Student: An exposed leucine juts from a helix at this site on pyrroline-5-carboxylate reductase from Bacillaceae. How does a 93-residue minibinder sit around it?

Target: MKISFIGAGNMAEAIITGLIEKEICQNDQIYVTNRNNKEKMEELEHRHGLHTTYNMKELLQSTDIIIFAVKPKDADAVLQKIFPYIEKNTVFVSVLAGISIHFMEERLHKKSPIVRAMPNTSASVGKSATAITFNQNVTLKQKQLTLDIFSAIGMTAVVEETQLDAITGLAGSGPAYIYYLVEAMEQSAKDMGLEAELAKQLILQTLSGATEMLMSSDKEAAELRREVTSPGGTTEAGITILQQRAVKEAVIECVKTAAKQSEKLGFSHESQHINSL

Starting binder: GELARLRAKYREEMFGMNNYAALFKIVHRASDDEEAKREMVEQFKRNLQRMARVFLRNARRAFPSGESQRLIREYERQQARFIEREYQAVKRM

Co-folded model of the target and the binder:
Amino acid sequence: MKISFIGAGNMAEAIITGLIEKEICQNDQIYVTNRNNKEKMEELEHRHGLHTTYNMKELLQSTDIIIFAVKPKDADAVLQKIFPYIEKNTVFVSVLAGISIHFMEERLHKKSPIVRAMPNTSASVGKSATAITFNQNVTLKQKQLTLDIFSAIGMTAVVEETQLDAITGLAGSGPAYIYYLVEAMEQSAKDMGLEAELAKQLILQTLSGATEMLMSSDKEAAELRREVTSPGGTTEAGITILQQRAVKEAVIECVKTAAKQSEKLGFSHESQHINSL
Amino acid sequence: GELARLRAKYREEMFGMNNYAALFKIVHRASDDEEAKREMVEQFKRNLQRMARVFLRNARRAFPSGESQRLIREYERQQARFIEREYQAVKRM
Repeated sequence: MKISFIGAGNMAEAIITGLIEKEICQNDQIYVTNRNNKEKMEELEHRHGLHTTYNMKELLQSTDIIIFAVKPKDADAVLQKIFPYIEKNTVFVSVLAGISIHFMEERLHKKSPIVRAMPNTSASVGKSATAITFNQNVTLKQKQLTLDIFSAIGMTAVVEETQLDAITGLAGSGPAYIYYLVEAMEQSAKDMGLEAELAKQLILQTLSGATEMLMSSDKEAAELRREVTSPGGTTEAGITILQQRAVKEAVIECVKTAAKQSEKLGFSHESQHINSL
Repeated sequence: GELARLRAKYREEMFGMNNYAALFKIVHRASDDEEAKREMVEQFKRNLQRMARVFLRNARRAFPSGESQRLIREYERQQARFIEREYQAVKRM
């Protein structure tokens, strides 16, 4: 098996690290290129023992899977450059936001197998929520290989392409909503006189524990919340403030707004748009 | 402690293995390529076995206590039963 990465940013390296650690492939089966950062290419070779090259024939000859991880603004130009070297049965996997299957079909072979995979930033710690969609030309063997690859960086879900904007708003931007909540919890701890490192440890443990309870239970989140909310207790007092300030409604609007913004940016990628991830 | 961390790691691993298996079943059932389906059932089993092997190796190294090692042996048996059950389910599809 040969896997070729076009682009060597943080997402590409997260996938590479997962592939090696999960033993999905050996390090000598991985080929990587970037635009022109030779120092980064040497660093990747040293760190991972993989192959780097700027020779497109060496990169793409007999490749089973291409992972397309350039910046969205460069997508069209890079596709034009690499197309002569892409074999018609090679699976083309894009991790780019806003670059549609249709866009890629117009620039690849008529029957090219094409996958969109949209991991999130938690891929760097192996906890991505990755949405995957396939075009009509992806075979069962190629689907299985794609699912195996992205299982290396976390959870996967197979979805329709029309669902990707909603998932971007939910899981793509989701980590940022959590970080914002943590900022508030850290400030409240400071206001109450807790030492910063102690507060950080308590907050992270609370998030970890709550997540594990949600994952291990068949109960709905509202029921789990009610179970820790005694009448007249401290939890009820706190939740009452969140309800009075309509925090749930704000979070709902937050997620929907991010999904709408993703939709707008996807429409504008016809004219090249820089991905801020 | 150590046992609690091991249990949490195993739950994470099994969540991932169940997720992979569920998705494979979806794409497998949807395919009409019977030759590929027979080949991919065997690859599906090998993939689950690889996942279990990597987990068990890492767990044995990370959780050295006698209690942890006994629990890891139980997990190995549980994973073997899970893999066989999932393999047979896909074969019947």

Tutor: All structures and binding effects here come from computational prediction, not from experiments. The binder's first two helices lie against the target helix bearing that leucine, Leu140, along with Gln144, Leu147 and Asp148. Helix 1 also reaches the target strand from Met155 to Val158, while helix 2 meets target Lys22 and Glu23.

Student: What does R11H+M40Y+N47R+R50Y do?

Tutor: It ranks far worse than the start, which remains the current lead. Binder Arg11 and Arg50 originally form salt bridges with target Glu212 and Asp148, and Met40 rests against target Leu140, Lys141 and Gln144. Removing those charge pairs may hurt, but the variant has no reliable pose to inspect.

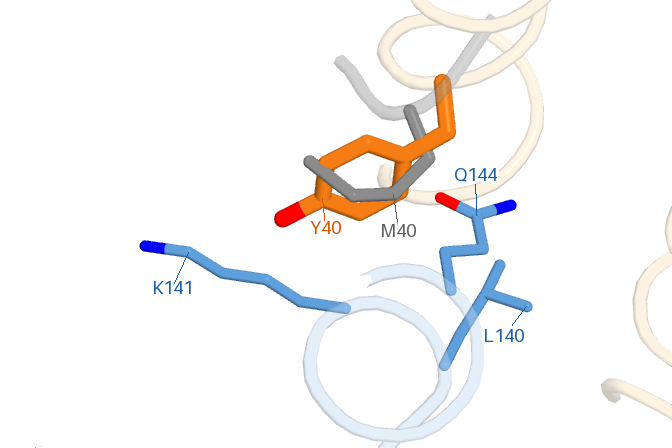
M40Y beside target Leu140, Lys141 and Gln144, with the old side chain gray, the new one orange and target residues blue. Each close-up shows one of several predicted models, with close polar atoms joined by dashes; the text counts only contacts that most of the models share.

Student: And A8R+S31I?

Tutor: Predicted affinity is much lower, so the start stays. Binder position 8 still only grazes target Glu212, and loop residue 31 still touches target Leu140. Binder Val27 and Lys37 let go of that leucine while His28 picks it up, a reshuffle that doesn't clearly explain the drop.

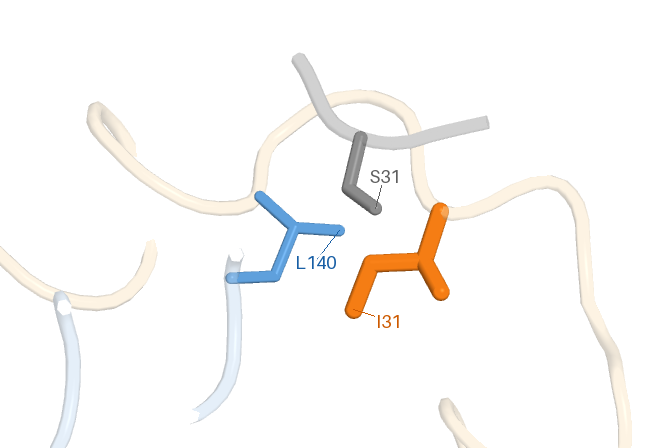
S31I beside target Leu140.

Student: How about L23M+S31D?

Tutor: This is expected to be a much stronger binder, and it becomes the current lead. Met23, in helix 1, covers target Leu147, Thr156, Ala157 and Val158 just as leucine does. Asp31 stays against target Leu140, and binder Val27 adds contact with Val158. Flexible methionine may fit better, or aspartate may suit the nearby target lysines, but neither change is isolated.

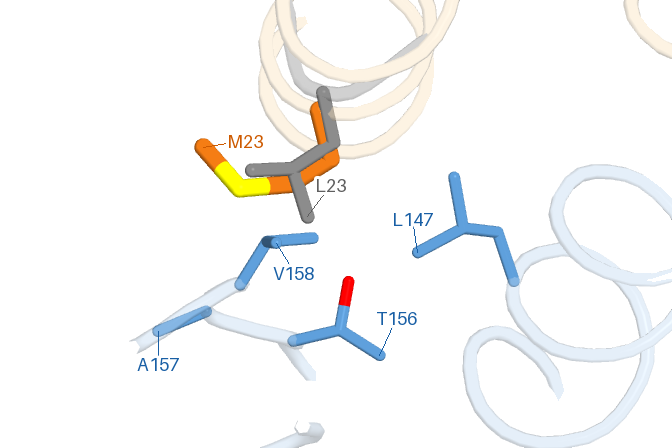
L23M among target Leu147, Thr156, Ala157 and Val158.

Student: What happens with N18R+R57K?

Tutor: It ranks about the same, so neither change is kept. Binder position 18 has no lasting target contact either way. Lys57 preserves the salt bridge to target Glu23, suggesting that either positive side chain serves.

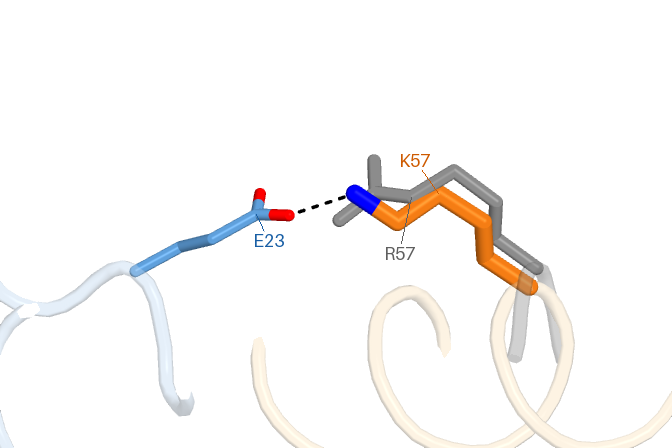
R57K beside target Glu23.

Student: And R11M+M23F+D31N+A36R?

Tutor: That set is computed to be strongly unfavorable and is dropped. It removes the charge paired with target Glu212, puts a rigid ring where binder Met23 meets the strand, and alters positions near target Leu140. With no trustworthy placement, the cause stays uncertain.

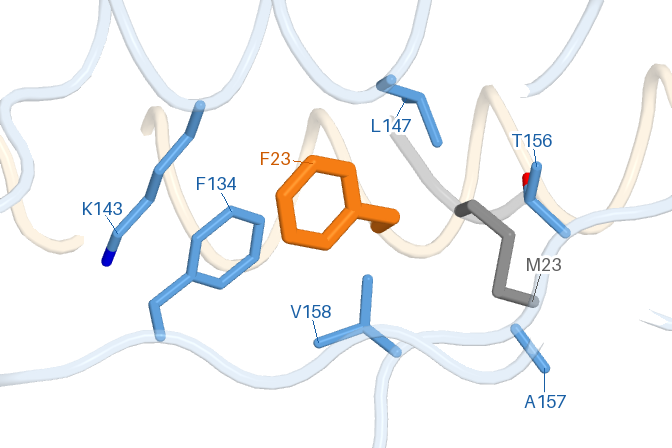
M23F with target Phe134, Lys143, Leu147 and Thr156 through Val158.

Student: What about E12D+V27R+N47L+V54F?

Tutor: It is predicted to destabilize the complex greatly, so the current lead stands. Binder Val27 nestles among target Leu140, Lys143, Leu147 and Val158, largely greasy surroundings that probably suit arginine poorly. Shortening binder Glu12 could also strain its salt bridge to Lys127. No dependable pose emerges to check either idea.

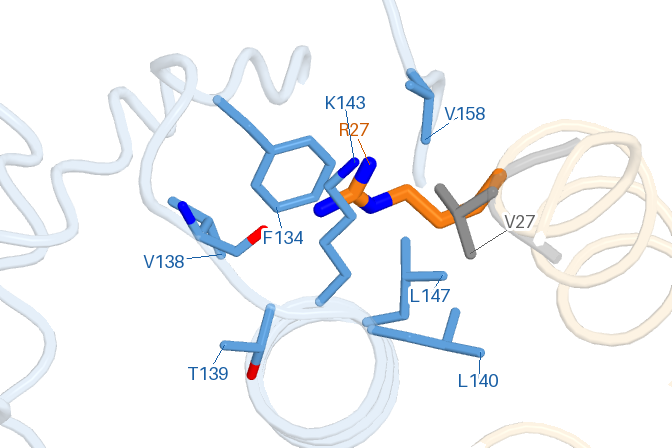
V27R laid onto the earlier design's pose, near target Leu140, Lys143, Leu147 and Val158.

Student: How does M23N+K25E+M40F+N47T fare?

Tutor: It ranks worse and isn't kept. Binder Asn23 hydrogen bonds to the backbone of target Thr156 and Val158, and Tyr20 gains a bond to Asp148. However, Phe40 lacks methionine's contacts with target Gln144, and binder Arg50 loses its salt bridge to Asp148. Those losses may outweigh the gains. Binder positions 25 and 47 make little or no contact.

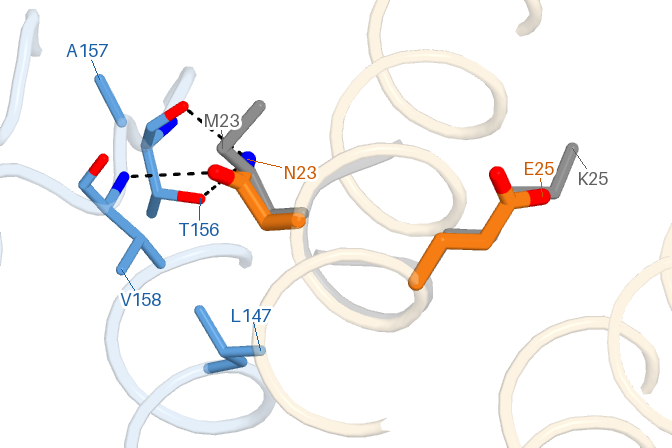
M23N+K25E, with target Leu147, Thr156, Ala157 and Val158.

Student: And F44L+R57A?

Tutor: A much weaker binder is expected, and both changes are discarded. In helix 2, Phe44 only brushes target Gln144, whereas Arg57 pairs with target Glu23, which alanine cannot do. That makes the lost charge a suspect, though the variant can't be placed with confidence.

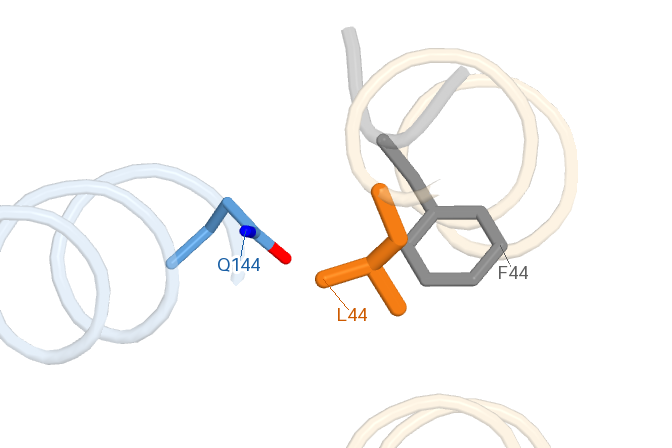
F44L beside target Gln144.

Student: What does M23Q+H28F+M40Q+N47S give?

Tutor: Predicted affinity is higher, making this the current lead. Binder Gln23 still lies against target Leu147, Thr156 and Ala157, and now hydrogen bonds to the Val158 backbone. Phe28 settles onto target Leu140, which histidine hardly reaches. In helix 2, Gln40 bonds to target Gln144 and Ser47 to Asp148. Binder Tyr20 also bonds to Asp148 and Ile26 meets Val158, although Val27 leaves Leu147. Matching polar groups while covering the leucine plausibly helps, but the credit belongs to the set.

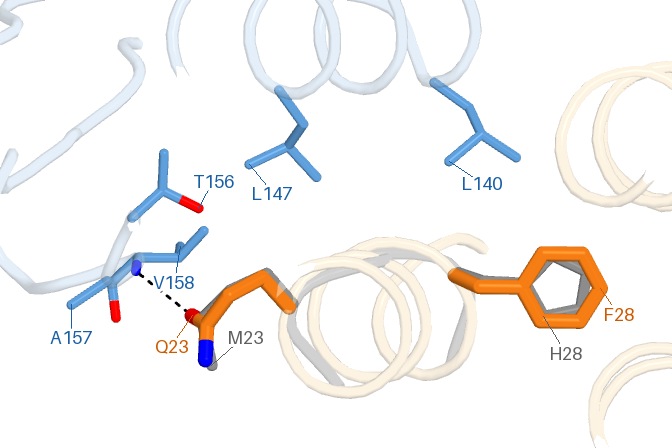
M23Q+H28F, with target Leu140, Leu147 and Thr156 through Val158.

Student: What about R11L+F28H?

Tutor: The ranking hardly moves, and the current lead stays. Binder Leu11 trades the salt bridge for packing against target Glu212 and Ser216, while His28 largely withdraws from Leu140. Unless the effects cancel, neither that bridge nor the phenyl ring seems essential.

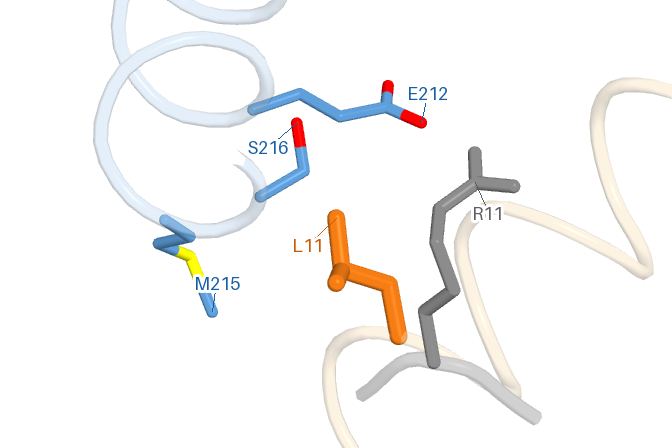
R11L near target Glu212, Met215 and Ser216.

Student: And Y20N+V54R?

Tutor: This pair is computed to be unfavorable and is left behind. Binder Asn20 keeps a hydrogen bond to target Asp148 but loses the ring's packing against it and Leu147. Arg54 bonds to the backbone of target Lys22, yet brings like charges together, and binder Arg50 loses its hold on Lys22 and Ile24. Either change could be responsible.

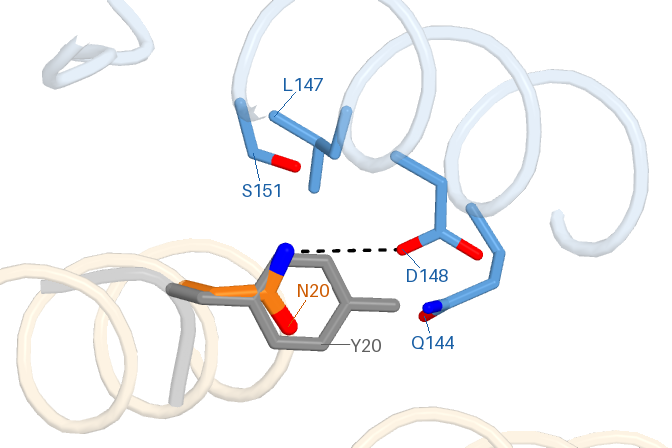
Y20N near target Gln144, Leu147, Asp148 and Ser151.

Student: How about F15W+D31S+Q88R+A89D?

Tutor: Predicted affinity is essentially unchanged, so nothing carries forward. Binder Trp15 leans on target Met215 as phenylalanine does, Ser31 still touches Leu140, and the helix 3 changes make no sustained contact. Aspartate at binder position 31 therefore looks dispensable here.

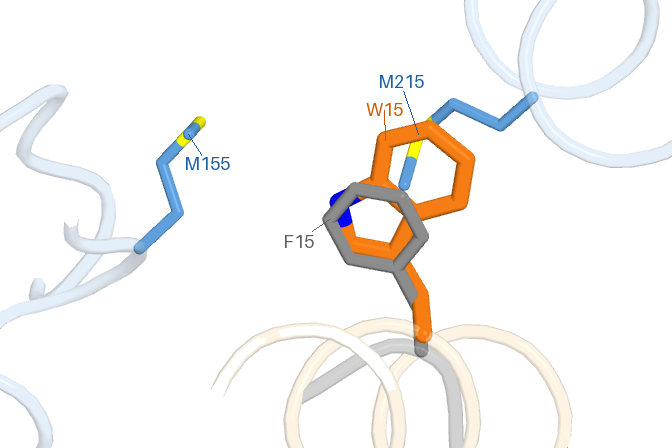
F15W beside target Met155 and Met215.

Student: What happens with R11Y+Y20F+Q23F+F24Y?

Tutor: It ranks far worse, and the current lead holds. Binder Phe23 touches target Ala157 and Val158 but gives up Leu147, Thr156 and the backbone hydrogen bond. Phe20 lacks the hydroxyl that bonds to target Asp148, Tyr11 forfeits the Glu212 bridge, and Tyr24 stays on Gln144. The combined loss of polar contacts is a likely cause.

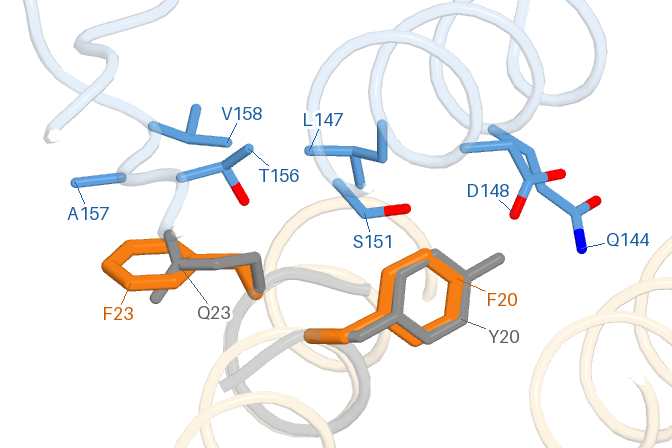
Q23F+Y20F, with target Gln144, Leu147, Asp148 and Thr156 through Val158.

Student: And E12N+F44L?

Tutor: The computed effect is neutral, and neither is adopted. Binder Asn12 replaces the salt bridge to target Lys127 with a hydrogen bond, while Leu44 only skims Gln144. Tolerance of F44L here points toward R57A in the earlier pair, although the surrounding sequence differs.

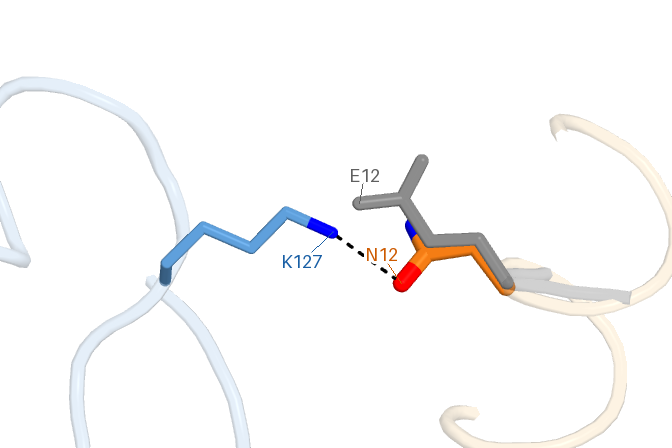
E12N beside target Lys127.

Student: What does A36E+Q43N do?

Tutor: It ranks level with the current lead, which stays. Binder Glu36 gains hydrogen bonds to the backbone of target Leu140 and Lys141. Asn43 swaps packing for a backbone hydrogen bond with target Gln144, but binder Gln40 loses its bond there, so gains and losses may balance.

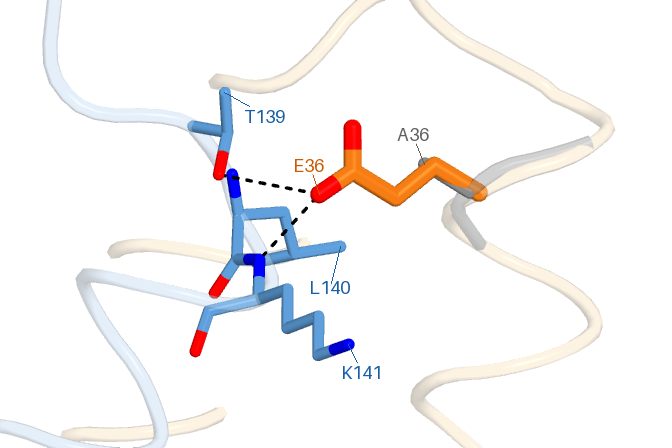
A36E near target Thr139, Leu140 and Lys141.

Student: And G16A+I83T?

Tutor: Expected binding is about the same, so these aren't kept. Neither position, in helices 1 and 3 respectively, holds onto the target before or after.

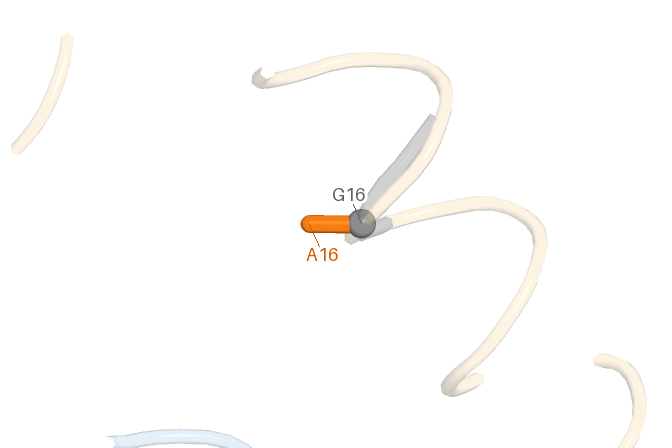
G16A, with no target residue close enough to draw.

Student: Which design comes out best overall?

Tutor: The one built from L23M+S31D and then M23Q+H28F+M40Q+N47S. It ranks far better than the start and has a confidently predicted interface. Its net changes are L23Q+H28F+S31D+M40Q+N47S.

Final binder: GELARLRAKYREEMFGMNNYAAQFKIVFRADDDEEAKREQVEQFKRSLQRMARVFLRNARRAFPSGESQRLIREYERQQARFIEREYQAVKRM

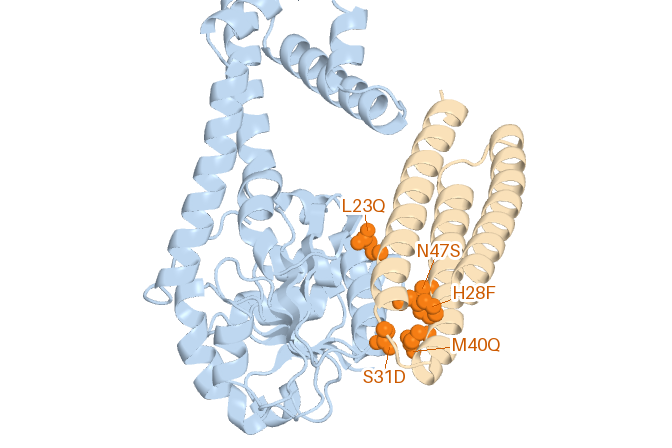
The final complex, with the target pale blue, the binder pale orange and side chains that differ from the start as orange spheres.

Student: So what does this target want from a binder?

Tutor: The predictions favor a nonpolar patch bordered by matched polar groups, though grouped changes make each preference an inference. On helix 1, they favor flexible glutamine or methionine at 23, between target Leu147 and the strand, and tyrosine at 20 to cover Leu147 and bond to Asp148. Nonpolar binder residues at 26 and 27 meet target Val158, with 27 also covering Leu140.

On helix 2, they favor Gln40 facing target Gln144, Ser47 and Arg50 around Asp148, and a positive charge at 57 for Glu23. Binder positions 11, 12, 15 and 28 appear more forgiving.

Variants rank worse when they carry phenylalanine at 23, an aromatic ring at 40, or arginine at 27 or 54, and when they lose Tyr20 or the charge at 50 or 57, so those are the changes to avoid.